# Swapping residues on a nanobody against a DUF5753 protein

The target is a DUF5753 domain-containing protein from Actinomycetes, possibly just one domain of it.

Target sequence: MGVDVVLVRVERKGTSPKRRHARQVAVVLDTQDRFARLCVSSSLPMLSRADPYGTLVLTRQETNQFVSEVEAESVRSEDPELKDLLGEVLGLARCCEAQEGSELRLEGD

Starting nanobody, numbered sequentially along the chain: EVQLVESGGGLVQAGGSLRLSCVASGITRDLSTMAWYRQPPGNERDWVATILRRITIYADSVKGRFTVSRDNAKNTLYLQMNSLEPEDTATYYCWDLWYDIWGQGTLVTVSS

Backbone model:
């Protein structure tokens, strides 16, 4: 019941803006539910939106806020394994911010 | 105290290669969650690549030409740059996302 964080590149197929092709670039797996438990217990605007039973796709603006929240949780945490996981999540989120055409997806189940 | 020091920059002709090093002192963990950025003259810093525990992710503009590697025994992160173009001219920085610390940069100039 984890929430994986997935970096996706989205490109248009042909000239149609309605035809989009998504390619998964990287994933940070939440194999021990550490990220999911953080999200479920969080009152922060972006972390609290994660759905352990569904997929949340963040816009670039939402990803910016998500980065801030992950940074704050990483500083606050005293659990080394959670801090390591949040560092990886932060890395993917920063990649998403850094390059247009990227999406960050929080994938439950 | 954590410090990052880049080296290996210089002048190279288009089509050439260069390897940059980022020596991290004060880090006791395996090198991960680190990135290379570059700042072309008169422009903002641009992302180049990010290395995570199990994957390295590259900006589209450098993918296939640049390779990040690490030597944890030497606490050193590398950026191998091949098929260099004048547009690659920039000061190159390494960034440790965990500590939020930047190196001072190393200048790469690619002449045509």
């Amino acid at each position: 019941m984890g929430v994986d964080v997935v970096l996706v590149r989205v490109e248009r197929k042909g000239t149609s803006p309605k035809r989009r092709h998504a390619r998964q670039v990287a994933v940070v797996l939440d194999t021990q539910d550490r990220f999911a438990r953080l999200c479920v217990s969080s009152s922060l605007p972006m972390l609290s939106r994660a759905d352990p039973y569904g997929t949340l796709v963040l816009t670039r603006q939402e990803t910016n806020q998500f980065v801030s929240e992950v940074e704050a949780e990483s500083v606050r945490s005293e659990d080394p394994e959670l801090k390591d996981l949040l560092g990886e999540v932060l890395g993917l989120a920063r990649c998403c911010e850094a390059q247009e055409g990227s999406e960050l997806r929080l994938e439950g189940d | 105290e954590v410090q990052l020091v880049e080296s290996g920059g210089g002048l190279v002709q288009a089509g050439g290669s260069l390897r940059l090093s980022c020596v991290a002192s004060g880090i006791t963990r395996d090198l991960s969650t680190m990135a290379w950025y570059r700042q072309p003259p008169g422009n903002e810093r641009d992302w180049v690549a990010t290395i995570l525990r199990r994957i390295t992710i590259y900006a589209d503009s450098v993918k296939g030409r640049f390779t990040v590697s690490r030597d944890n025994a030497k606490n050193t992160l590398y950026l191998q740059m091949n098929s260099l173009e004048p547009e690659d001219t920039a000061t190159y920085y390494c960034w440790d996302l965990w500590y939020d610390i930047w190196g001072q940069g190393t200048l790469v100039t690619v002449s045509s």

Every structure and every change in binding described here comes from computation, not experiment.

## Round 1: S32Y + L97P

The binder's S32, in CDR1, has no steady contact with the target, while L97, in CDR3, only grazes the target's L90, G91 and R94. The variant ranks lower than the starting design.

Y32 rests on the target's D84 and P97 on G87 and L90, but the binder's I57 loses its hold on target residues L7 and C95. Proline restricts the backbone and may strain CDR3, though either swap could be responsible.

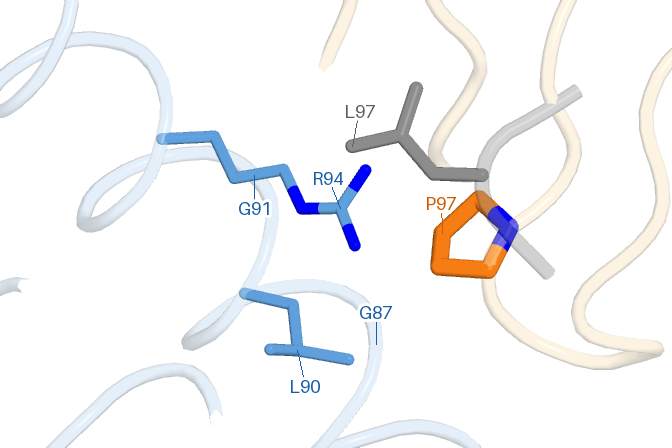
L97P beside the target's G87, L90, G91 and R94, with the old side chain in gray, the new one in orange and target residues in blue. In every panel, a dashed line is a polar contact in that particular model; some don't hold up in repeat predictions, and the text doesn't count them.

## Round 2: I57F + L97I

In CDR2, I57 sits against the target's L7, A26 and C95, and the binder's L97 is at the fringe of L90, G91 and R94. This pair ranks far lower.

F57 reaches the target's V25 and L92 but leaves C95, and I97 meets G91 and R94. The whole nanobody shifts, pulling its framework W47 off the target's C95 and A98. The ring may be too bulky here, although it is not tested alone.

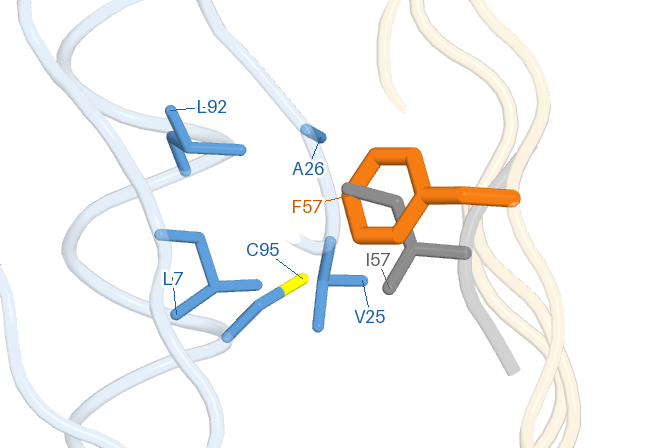
I57F with the target's L7, V25, A26, L92 and C95.

## Round 3: S32I

The binder's S32, which has no regular partner, becomes isoleucine. The ranking stays about the same, so the starting design remains the reference.

I32 lies against the target's D84 and E88. A greasy side chain probably has little to gain from these acidic neighbors.

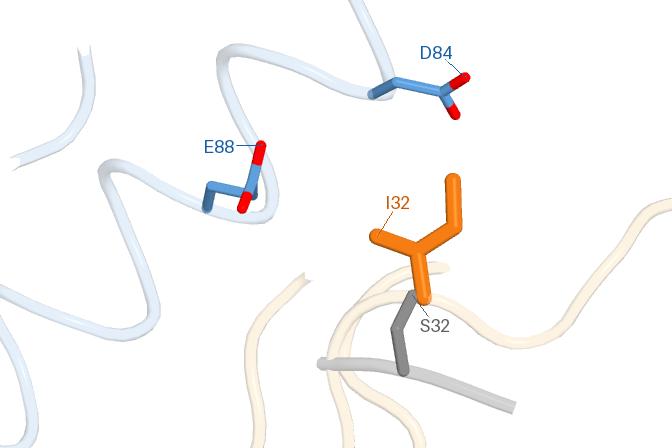
S32I next to the target's D84 and E88.

## Round 4: L52Y + I57V

Both swaps are in CDR2, where L52 leans on the target's E88 and L92, and I57 on L7, A26 and C95. The result ranks far lower.

No reliable binding pose emerges, so there are no new contacts to read. Tyrosine might crowd the target's helix, or the shorter valine might leave a gap.

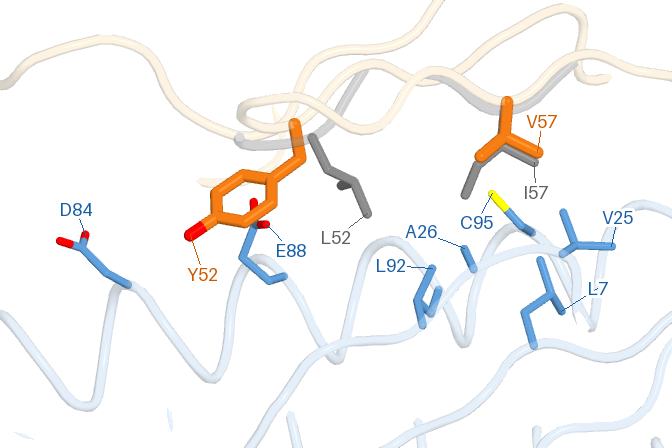
L52Y + I57V laid onto the earlier design's pose, with the target's L7, A26, E88, L92 and C95.

## Round 5: S32R

This time arginine replaces the binder's unengaged S32. The design ranks about level with the start and is set aside.

R32 forms a salt bridge with the target's D84, as does the binder's R29. That acid is already paired with the binder's R53 in the starting design, so further positive charge may add little.

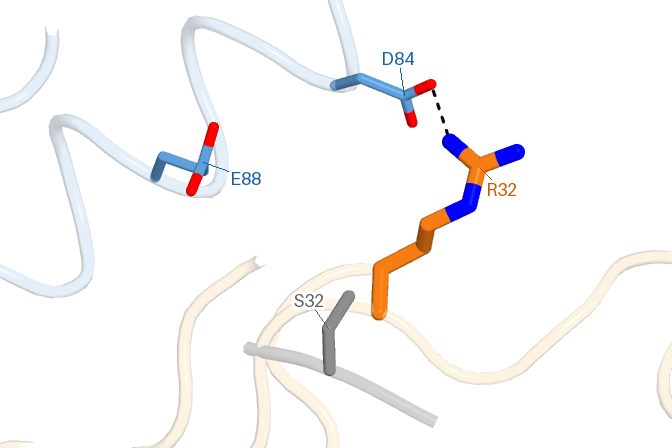
S32R near the target's D84 and E88.

## Round 6: T33N + L97E

The binder's T33, in CDR1, rests on the target's G87, and L97 just brushes L90, G91 and R94. The variant ranks higher and becomes the best design so far, carrying both swaps forward.

N33 hydrogen-bonds to the backbone of the target's G87, which glycine leaves accessible. E97 lies along the target's L90 and R94 and forms a salt bridge with the arginine. Both look like good chemical matches, and this round cannot divide the credit.

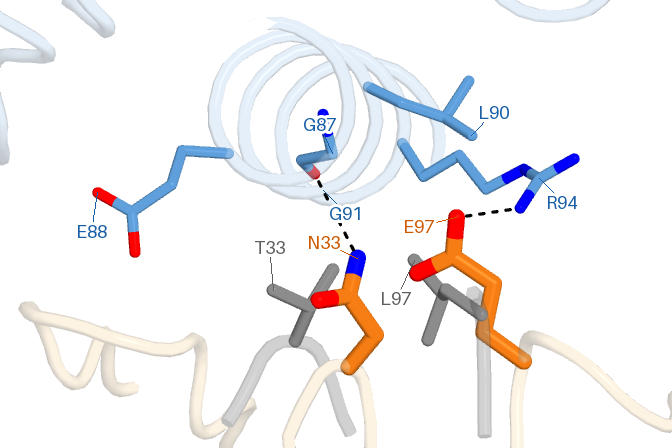
T33N + L97E with the target's G87, E88, L90, G91 and R94.

## Round 7: I55T

The binder's I55, in CDR2, now only skims the target's A26, V27, V28, E88 and L92. With threonine there, the ranking hardly moves, and the swap is not kept.

T55 makes faint contact with the target's A26 and L92. Isoleucine was probably contributing too little to be missed.

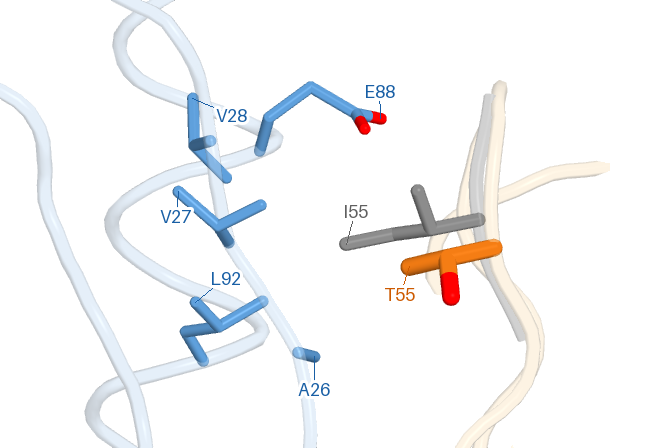
I55T near the target's A26, V27, V28, E88 and L92.

## Round 8: L52A + R54Y

In the best design so far, L52 sits on the target's E88 and G91. The binder's R54 has a salt bridge with the target's D84 and a backbone hydrogen bond to E88. Changing both ranks far lower.

The prediction finds no dependable pose. Alanine gives up most of leucine's surface and tyrosine lacks arginine's charge, so CDR2 plausibly loses both packing and attraction.

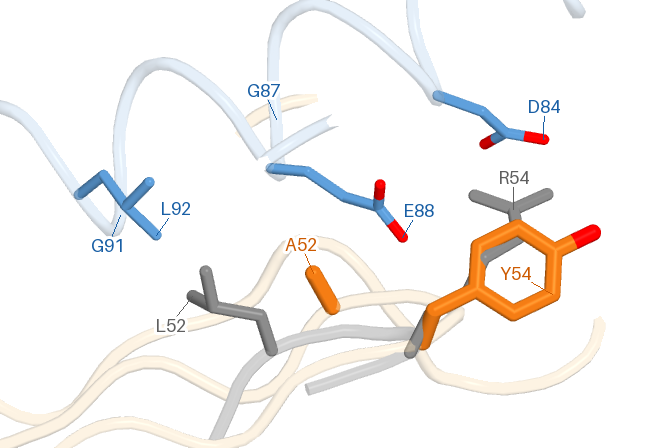
L52A + R54Y with the target's D84, G87, E88, G91 and L92.

## Round 9: L52P + R54T

The same binder positions change: L52, against the target's E88 and G91, and R54, bonded to D84 and E88. This version also ranks far lower than the best design so far.

Again the pose is uncertain. Proline may distort the loop, and threonine cannot form a salt bridge. Both rounds remove a large hydrophobic residue and a positive charge together, so either loss could be decisive.

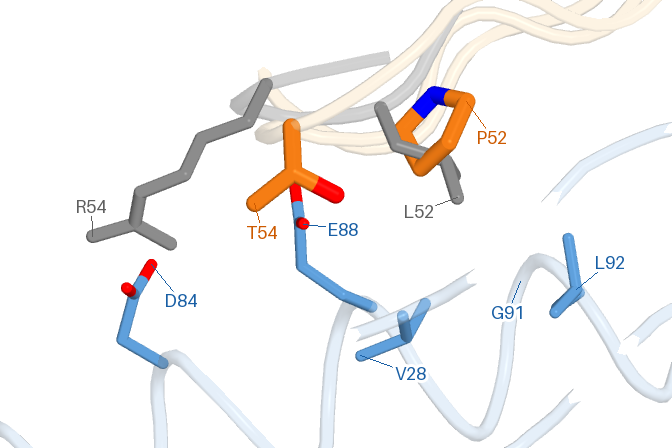
L52P + R54T laid onto the earlier design's pose, with the target's D84, E88, G91 and L92.

## Round 10: N33F + R53D

The binder's N33 hydrogen-bonds to the backbone of the target's G87, while R53 pairs with D84 and makes a backbone hydrogen bond to E88. The double swap ranks far lower.

No convincing complex is predicted. Aspartate would face the target's acidic D84 and E88, making repulsion a likely cause, though phenylalanine may also be too large for the space beside G87.

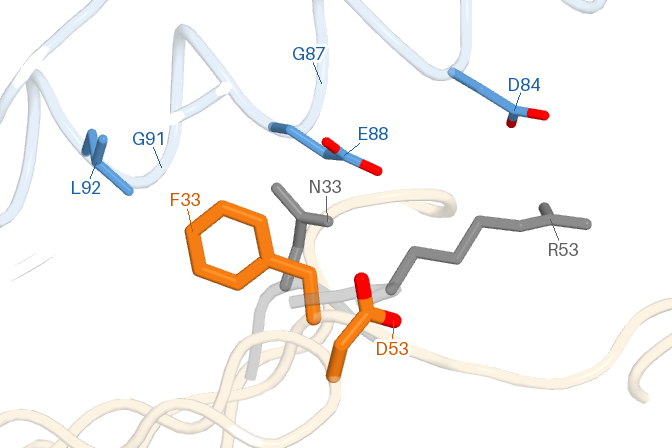
N33F + R53D with the target's D84, G87, E88, G91 and L92.

## Round 11: N33V

Valine replaces the binder's N33, the residue bonded to the backbone of the target's G87. The ranking is essentially unchanged, and asparagine stays.

V33 rests on the target's E88 instead, and nearby contacts reshuffle, with the binder's R29 pairing with D84 as R53 lets go. The hydrogen bond seems dispensable, which suggests that L97E supplied much of the gain in round 6.

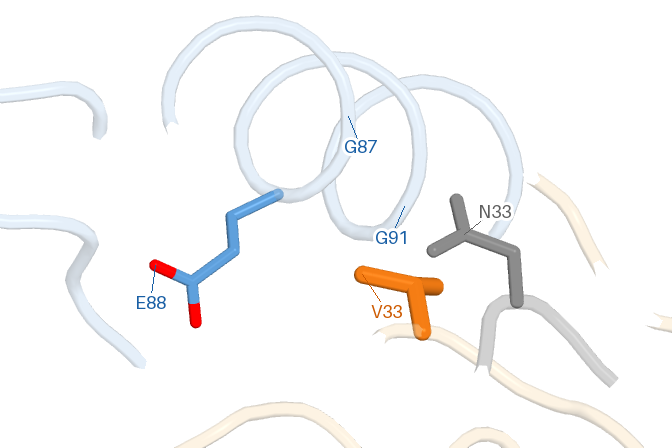
N33V beside the target's G87, E88 and G91.

## Round 12: R53H + W98H

The binder's R53 engages the target's D84 and E88, and W98, in CDR3, lies on G87. With histidine at both positions, the design ranks far lower.

H53 only grazes the target's E88, H98 has no lasting contact, and the binder's E97 slips off L90. Histidine is mostly neutral and smaller than either original, so it probably replaces neither arginine's charge nor tryptophan's broad face.

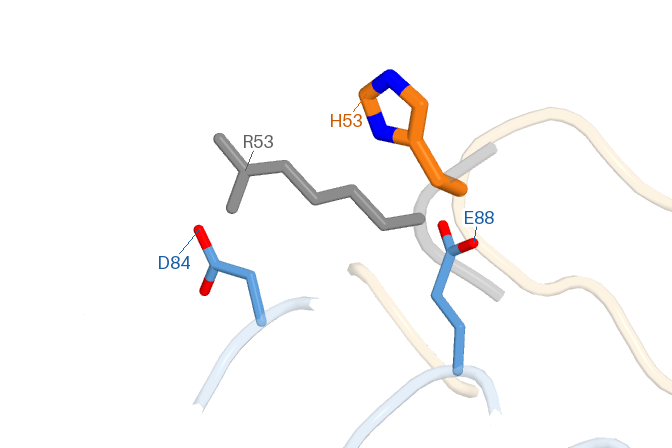
R53H with the target's D84 and E88.

## Round 13: I55F + A59Y

The binder's I55 hovers at the edge of the target's A26, V27, V28, E88 and L92, and A59, also in CDR2, scarcely reaches Q99. This pair ranks higher, and both swaps join the best design so far.

F55 settles onto A26 and V27 in a target strand, Y59 lies against the target's Q99, and the binder's I57 picks up V25. The larger rings appear to bridge gaps that the old side chains left open, though their separate contributions are unknown.

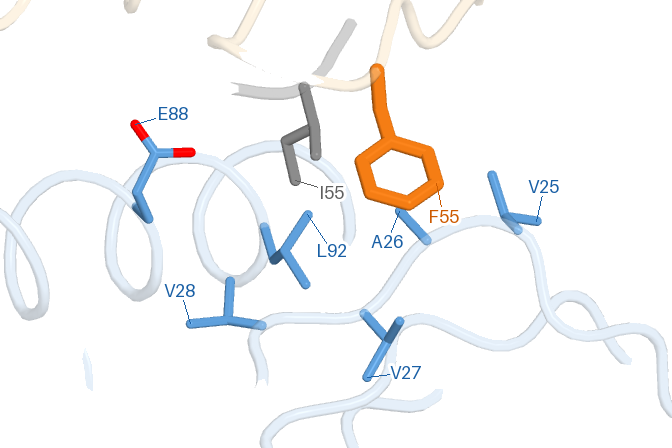
I55F with the target's V25, A26, V27, V28, E88 and L92.

## Round 14: D100L

The binder's D100, in CDR3, has no consistent contact with the target. Leucine here ranks higher and is carried forward.

L100 makes only glancing contact with the target's V75 and R94, while the binder's N33 moves its hydrogen bonds to D84. These contacts do not clearly explain the gain. Removing a charge at the rim may ease burial or let CDR3 settle differently.

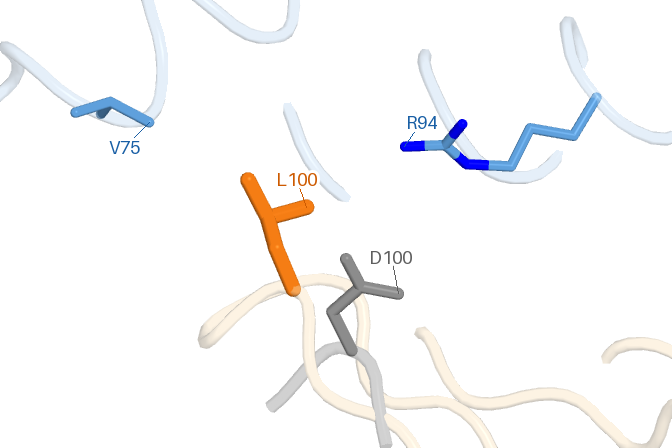
D100L near the target's V75 and R94.

## Round 15: E97M

The binder's E97 lies across the target's G87, L90 and R94, forming a salt bridge with the last. Methionine ranks lower, so glutamate stays.

M97 touches the target's L90 and G91 but cannot pair with R94. Because the swap comes alone, it is good evidence that the negative charge matters, in keeping with round 6.

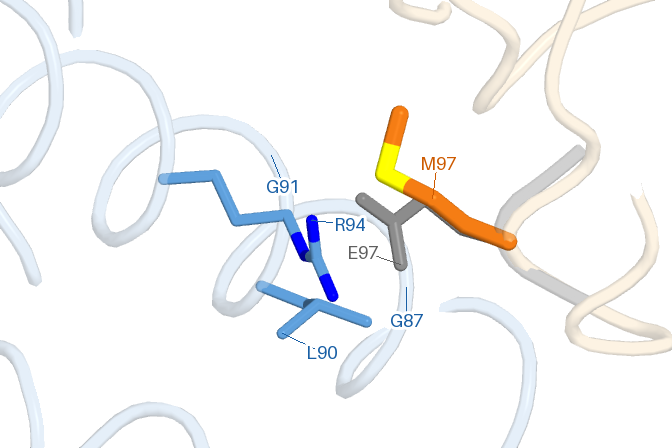
E97M with the target's G87, L90, G91 and R94.

## Round 16: L52F + Y59F

The binder's L52 now contacts the target's L92, and Y59 rests on Q99. Phenylalanine at both positions ranks about the same, and neither swap is kept.

F52 spreads over the target's E88, G91 and L92, but neighboring binder residues lose contact with C95, V27 and L7, perhaps cancelling the benefit. F59 still meets Q99, suggesting that tyrosine's hydroxyl is optional. A ring evidently can fit at position 52, so bulk alone is unlikely to explain round 4.

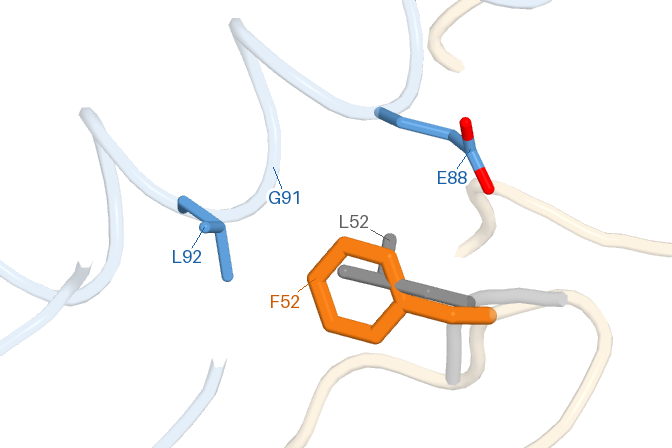
L52F against the target's E88, G91 and L92.

## The final design

The best design overall comes from round 14. It carries T33N + I55F + A59Y + L97E + D100L and ranks far higher than the start, with a confidently predicted interface.

Final sequence: EVQLVESGGGLVQAGGSLRLSCVASGITRDLSNMAWYRQPPGNERDWVATILRRFTIYYDSVKGRFTVSRDNAKNTLYLQMNSLEPEDTATYYCWDEWYLIWGQGTLVTVSS

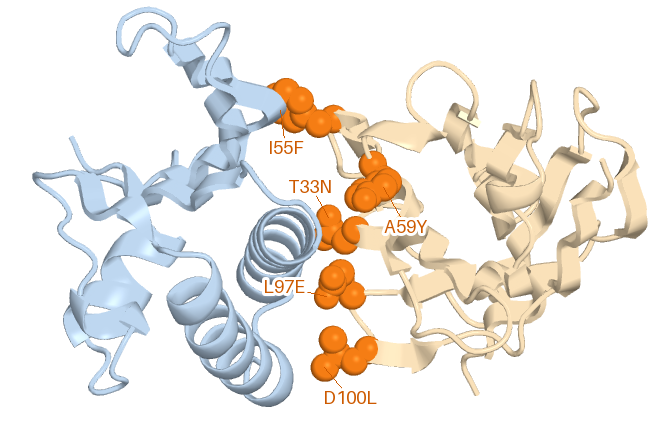
The final complex, with the target in pale blue, the binder in pale orange and the side chains that differ from the start as orange spheres.

## What this target wants from a binder

The predictions favor matching the charges along the target's helix from K83 to A98. Binder position 97 does best with glutamate facing R94, the most clearly supported pairing. Across from the target's D84, the predictions favor keeping binder arginines 53 and 54, although these were only changed alongside other residues and R54 has no steady contact in the final model.

Hydrophobic packing carries much of the rest. The binder's L52 meets the target's L92, and phenylalanine also appears acceptable there. F55 and I57 cover the target's strands at L7 and V25 to V27, while an aromatic ring at binder position 59 suits Q99. The binder's W98 covers P80, K83 and D84. Its W47, T50 and D60, never varied, hold the region from C95 to Q99, with D60 also pairing with the target's R9. Binder position 33 accepts asparagine or valine, and position 100 prefers leucine to aspartate.

The predictions argue against neutral residues at binder position 97, and show no gain from a larger residue at 32. On the less certain evidence of paired swaps, they also disfavor alanine, proline or tyrosine at 52, phenylalanine or valine at 57, histidine at 98, and stripping positive charge from CDR2.